Student: The target is a nuclear transport factor 2 family protein from a Gemmatimonadota bacterium.

Target sequence: MDRDRADIEAIHRLLNRYQQAHREKDWDTVRACHDETYFRWFGCGSTDPTDWIPHLFLVQSEMQEWGETRMPEDVNYEQEQQILQTDVRGNMAISVVRESGRWRSDTGQIYSRWDDCQNVWFTGRIKGEWKIVGAFFPDITPCK

Starting minibinder: MLTMEEYLEKMHALSSKFIEELKEEIERIAEEDGEPEENPYYRELVESLKRAEKFRKLVEETLE

Tutor: All structures and binding effects here come from computer modelling, not measurement.

Student: The first trial puts p.Lys10Leu and p.Ser15Thr into the binder's first helix. What happens?

Tutor: The pair is predicted to be harmless, with no real gain, so the start remains the running best. Position 10 moves from the target's Pro49 to its Trp52, while Thr15 gives up serine's contact with target Phe39 and only grazes Trp41.

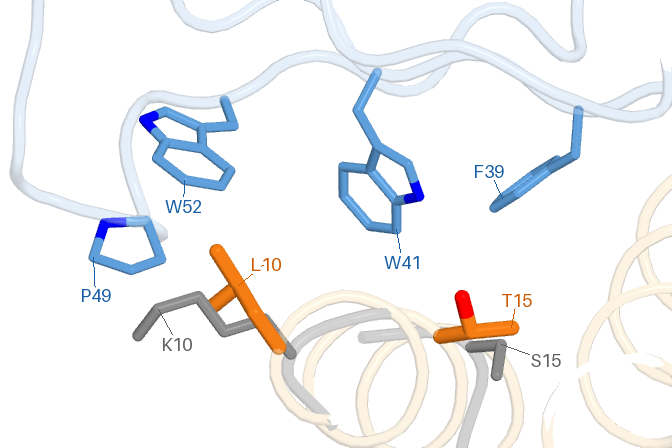
Mutations p.Lys10Leu and p.Ser15Thr near target Phe39, Trp41, Pro49 and Trp52, with old side chains gray, new ones orange and target residues blue. Each close-up shows one of several predicted models, with close polar atoms joined by dashes; the text counts only contacts that most of the models share.

Student: What about p.Ser15Pro with p.Glu44Phe, one in each helix?

Tutor: They are predicted to diminish binding sharply. Pro15 touches target Phe39 and Trp41, but proline lacks a backbone hydrogen-bond donor and may distort the helix. Position 44 also shifts from target Phe57 to Leu58, so either mutation could be responsible.

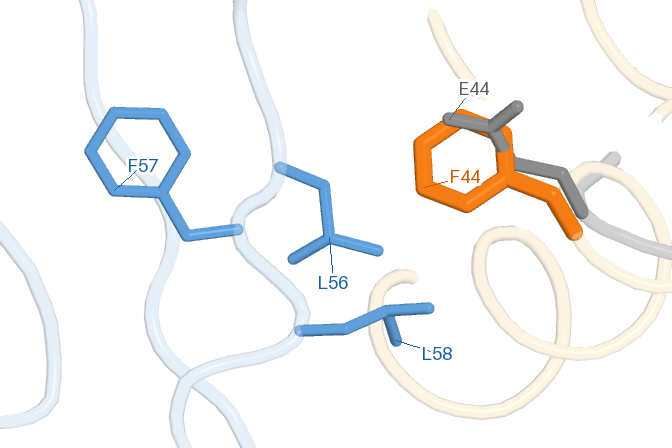
Mutation p.Glu44Phe beside target Leu56, Phe57 and Leu58.

Student: And p.Ser48Asp with p.Leu58Asn, in the second helix?

Tutor: This combination is predicted to be harmful. The binder's Leu58 rests on target Met92 and Val133, whereas Asn58 hardly reaches Met92. Asp48 brings a charge against the target's Leu56 and Leu58. Both mutations plausibly suit their greasy surroundings poorly.

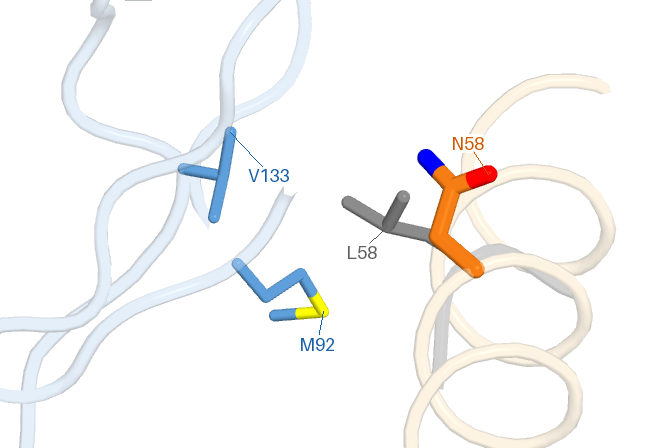
Mutation p.Leu58Asn near target Met92 and Val133.

Student: How do p.Met11Ile and p.Leu14Gln fare?

Tutor: They are predicted to leave binding about the same, and are not kept. Ile11 preserves methionine's contacts with target Trp41, Trp52 and Phe122. Gln14 stops packing against those tryptophans, but hydrogen-bonds to the Trp52 backbone and touches target Pro54, perhaps an even trade.

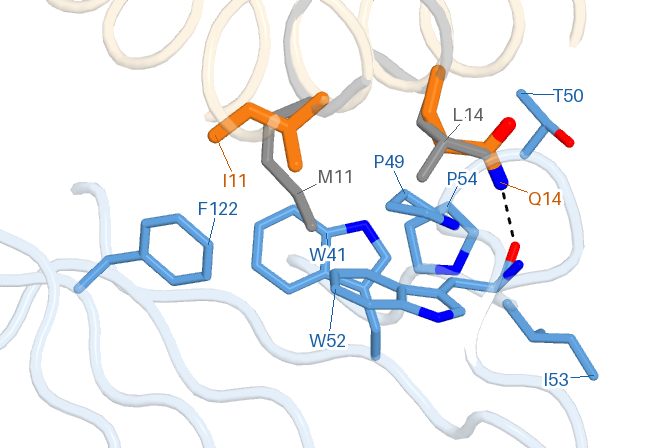
Mutations p.Met11Ile and p.Leu14Gln near target Trp41, Trp52, Pro54 and Phe122.

Student: What do p.Phe55Lys and p.Thr62Trp do?

Tutor: They are predicted to be very harmful. In the running best, Phe55 lies against target Phe39, Trp41 and Val133, and Thr62 against Arg89 and Met92. The mutant cannot be placed reliably, so its contacts are unknown, though a charge on that hydrophobic patch may be costly.

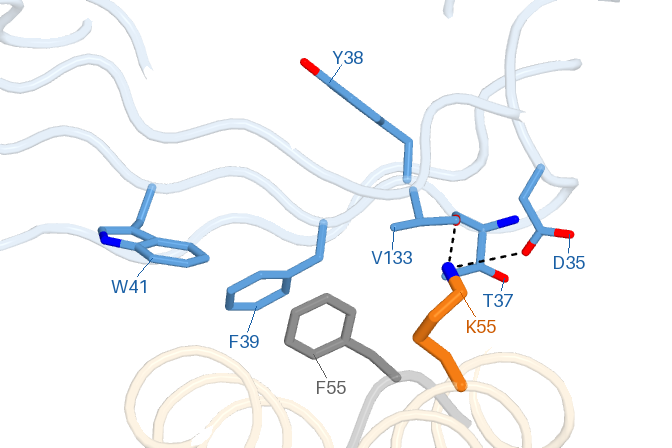
Mutation p.Phe55Lys near target Phe39, Trp41 and Val133.

Student: Suppose p.Phe55Lys comes with p.Leu14Gln instead?

Tutor: That is predicted to diminish binding greatly. Lys55 forms a salt bridge with target Asp35 but loses Trp41, while Gln14 touches Trp41 and Pro54. The binder shifts, pulling its Phe18 off target Phe39 and Pro54. Lys55 is the likelier cause, since Gln14 was tolerated earlier, but it is never tested alone.

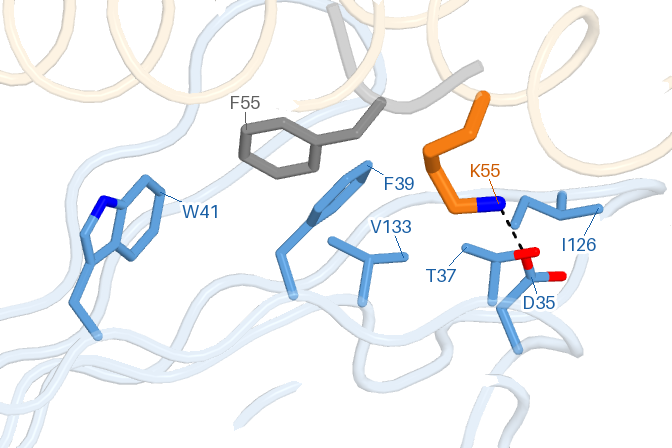
Mutation p.Phe55Lys near target Asp35, Phe39, Trp41 and Val133.

Student: What about p.Met4Phe by itself?

Tutor: It is predicted to be harmful. Met4, early in the first helix, nestles among target Asp87, Arg89, Met92, Ala93 and Ile94. The ring trades Met92 for Val88, and the binder's Leu63 loses its backbone hydrogen bond to Arg89. A rigid ring may fit less well than a flexible chain.

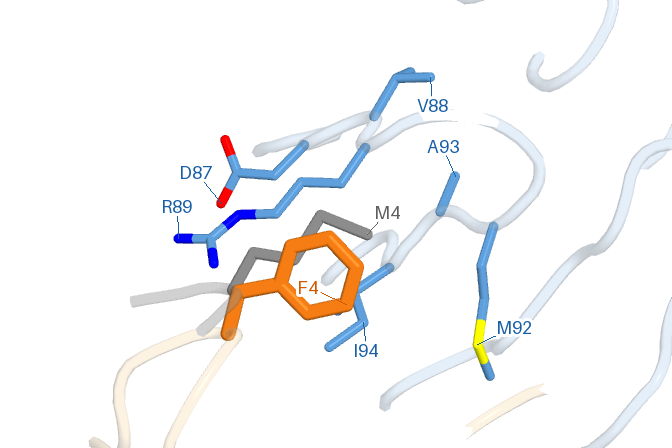
Mutation p.Met4Phe among target Asp87, Val88, Arg89, Met92, Ala93 and Ile94.

Student: Next are p.Lys10Met and p.Lys50Arg.

Tutor: These are predicted to boost binding, and both enter the running best. Met10 leaves target Pro49 for Trp52 and Phe136, aromatic partners that suit an uncharged chain. Arg50, in the second helix, forms a salt bridge with target Glu36, where lysine had no lasting contact. Either or both could supply the gain.

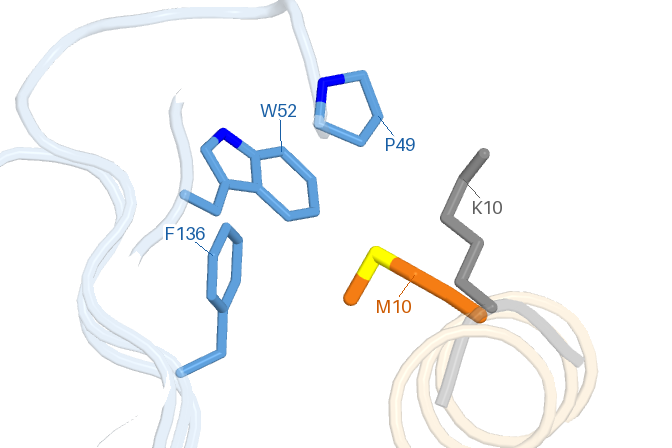
Mutation p.Lys10Met near target Pro49, Trp52 and Phe136.

Student: On that design, how does p.Met4Phe do with p.Glu5Asp?

Tutor: The pair is predicted to diminish binding. Asp5 makes a salt bridge with target Arg89, which Glu5 only brushes in the running best. However, Phe4 again trades target Met92 for Val88, and the binder's Thr62 and Leu63 both lose backbone hydrogen bonds to Arg89.

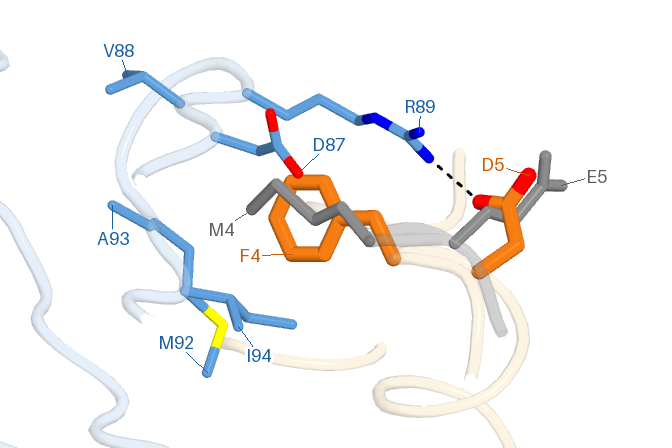
Mutations p.Met4Phe and p.Glu5Asp near target Val88, Arg89 and Met92.

Student: And p.Tyr7Asn?

Tutor: It is predicted to be harmful. Tyr7, in the first helix, spans Ile94, Val120 and Phe122 on the target's strands. Asparagine loses Val120, and the binder's Met4 slips off target Met92. A small polar side chain probably covers this hydrophobic surface too poorly.

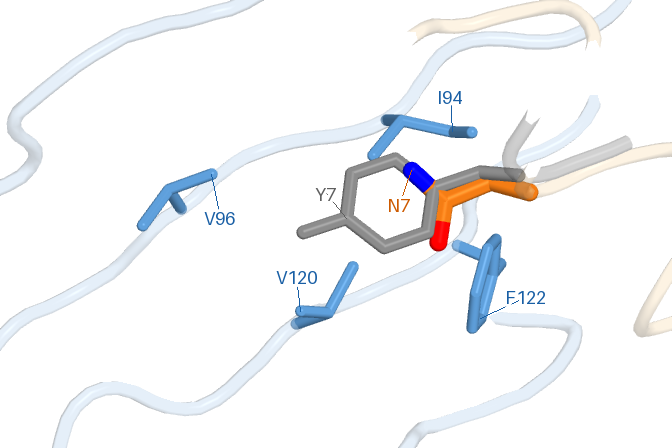
Mutation p.Tyr7Asn near target Ile94, Val120 and Phe122.

Student: What if p.Met4Phe is paired with p.Pro40Glu?

Tutor: Together they are predicted to diminish binding. Position 40, in the second helix, has no stable target contact as either residue. Phe4 makes the same swap as before, and the bond from binder Leu63 to target Arg89 disappears again.

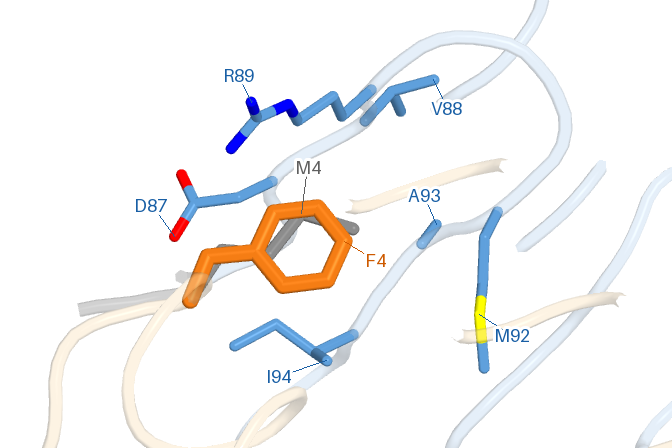
Mutation p.Met4Phe near target Val88, Arg89 and Met92.

Student: And p.Met4Phe alone on the current running best?

Tutor: It is predicted to be harmful here too. This time the ring keeps target Met92 while adding Val88, so losing Met92 cannot be the whole explanation. Every Phe4 variant does lose the Leu63 backbone bond to target Arg89, suggesting that the ring disturbs how the binder's tail sits.

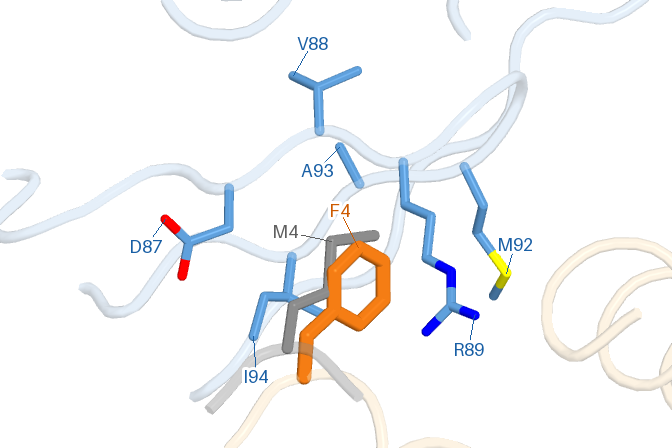
Mutation p.Met4Phe among target Asp87, Val88, Arg89, Met92, Ala93 and Ile94.

Student: How about p.Ala52Phe with p.Phe55Val?

Tutor: They are predicted to diminish binding severely. Phe52 reaches target Thr37, Phe39 and Leu56, where alanine only skimmed Leu56. But Val55 loses target Val133 and scarcely meets Phe39. Valine may be too short and favors helices less, or the new ring may crowd the interface.

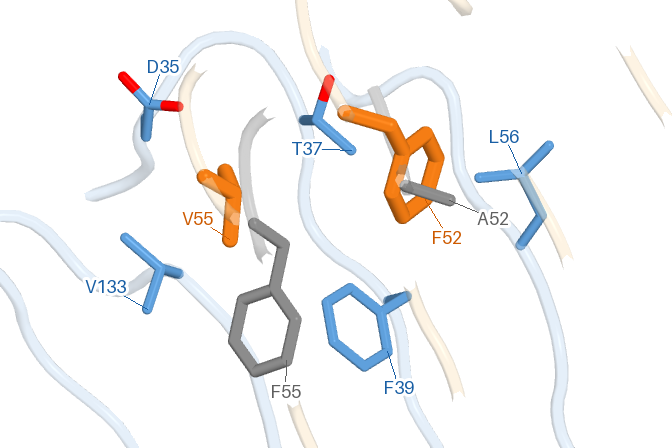
Mutations p.Ala52Phe and p.Phe55Val near target Thr37, Phe39, Leu56 and Val133.

Student: What comes of p.Ser15Ile with p.Phe55Leu?

Tutor: This pair is predicted to be helpful and joins the running best. Ile15 offers target Phe39 more hydrophobic surface than serine did. Leu55 keeps target Val133 and exchanges Phe39 for Thr37, while binder Arg51 gains a salt bridge with target Glu36. The credit cannot be divided, but position 55 apparently needs no ring.

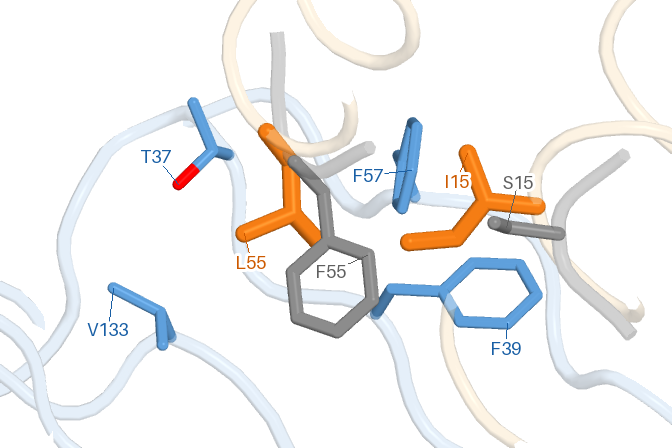
Mutations p.Ser15Ile and p.Phe55Leu near target Thr37, Phe39 and Val133.

Student: Then p.Met11Leu?

Tutor: It is predicted to boost binding, so it is carried forward. Leu11 retains target Trp41 and Phe122 and adds Phe136. The binder's Tyr7 and Leu14 also reach Phe136, and Tyr7 gains target Val96. Although a few other contacts go, leucine's shape seems to settle the helix against this aromatic cluster.

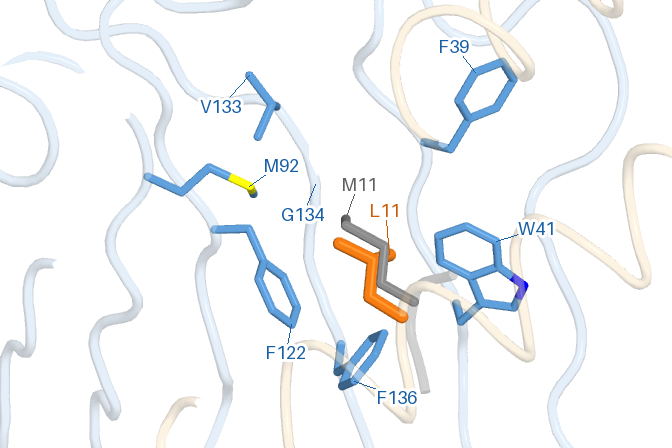
Mutation p.Met11Leu near target Trp41, Phe122 and Phe136.

Student: What about p.Met4Glu with p.Leu14Met?

Tutor: They are predicted to be harmless but no improvement, so the running best stands. Glu4 packs less widely than methionine and sits near the negative charge of target Asp87, yet forms a salt bridge with Arg89. Met14 keeps target Trp41 and Trp52 and trades Phe136 for Phe39. Gains and losses may cancel.

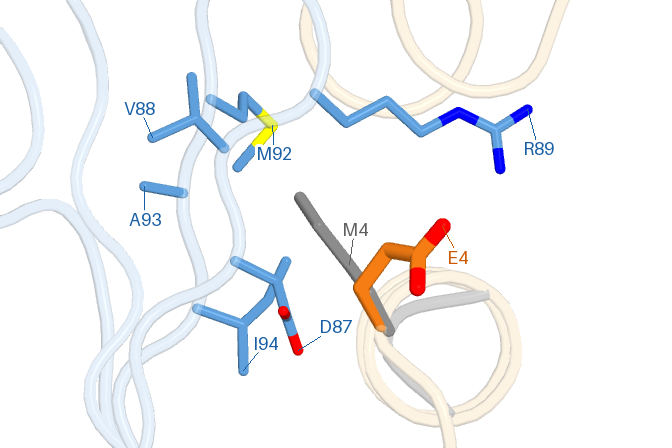
Mutation p.Met4Glu near target Asp87, Arg89 and Ile94.

Student: And p.Val59Phe, in the second helix?

Tutor: It is predicted to be highly harmful. The ring keeps valine's contact with target Met92 and adds Trp41, but the binder's Met4, Tyr7 and Met10 lose target Val88, Val96 and Phe136, respectively. The extra bulk probably nudges the first helix out of place.

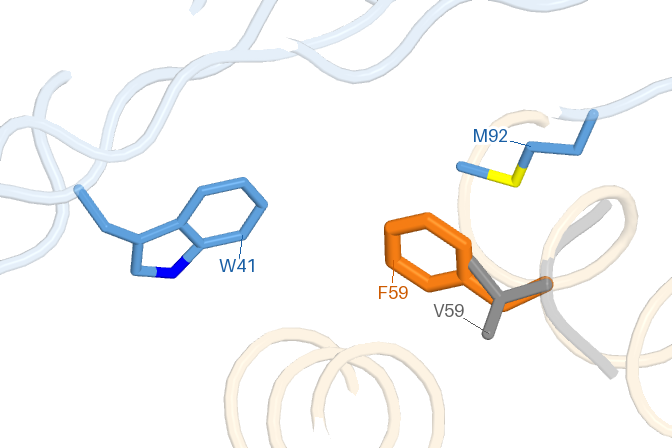
Mutation p.Val59Phe near target Trp41 and Met92.

Student: Which design is best overall?

Tutor: The one carrying p.Lys10Met, p.Met11Leu, p.Ser15Ile, p.Lys50Arg and p.Phe55Leu. It is predicted to bind far better than the start, with a confidently modelled interface.

Final sequence: MLTMEEYLEMLHALISKFIEELKEEIERIAEEDGEPEENPYYRELVESLRRAEKLRKLVEETLE

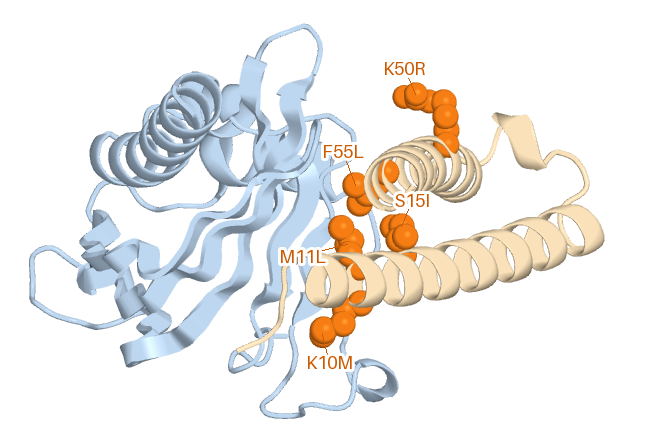
The final complex, with the target pale blue, the binder pale orange and side chains that differ from the start as orange spheres.

Student: So what does this target want from a binder?

Tutor: The predictions favor a hydrophobic first-helix face against the target's Phe39, Trp41, Trp52, Phe122 and Phe136. That means a large ring at binder position 7 and aliphatic chains such as Met10, Leu11, Leu14 and Ile15, with the unmutated Phe18 alongside. Position 14 tolerates some variation, and position 4 seems to need a flexible chain.

On the second helix, they favor moderately sized Leu55, Leu58 and Val59 over target Val133 and Met92. At the edges, Arg50 and Lys54 pair with target Glu36, and the backbone of Thr62 and Leu63 bonds to target Arg89.

Avoid phenylalanine at 4 or 59 and asparagine at 7. On the weaker evidence of paired mutations, also avoid proline at 15, lysine or valine at 55 and asparagine at 58. An added contact or salt bridge is not expected to help if it unsettles the surrounding packing.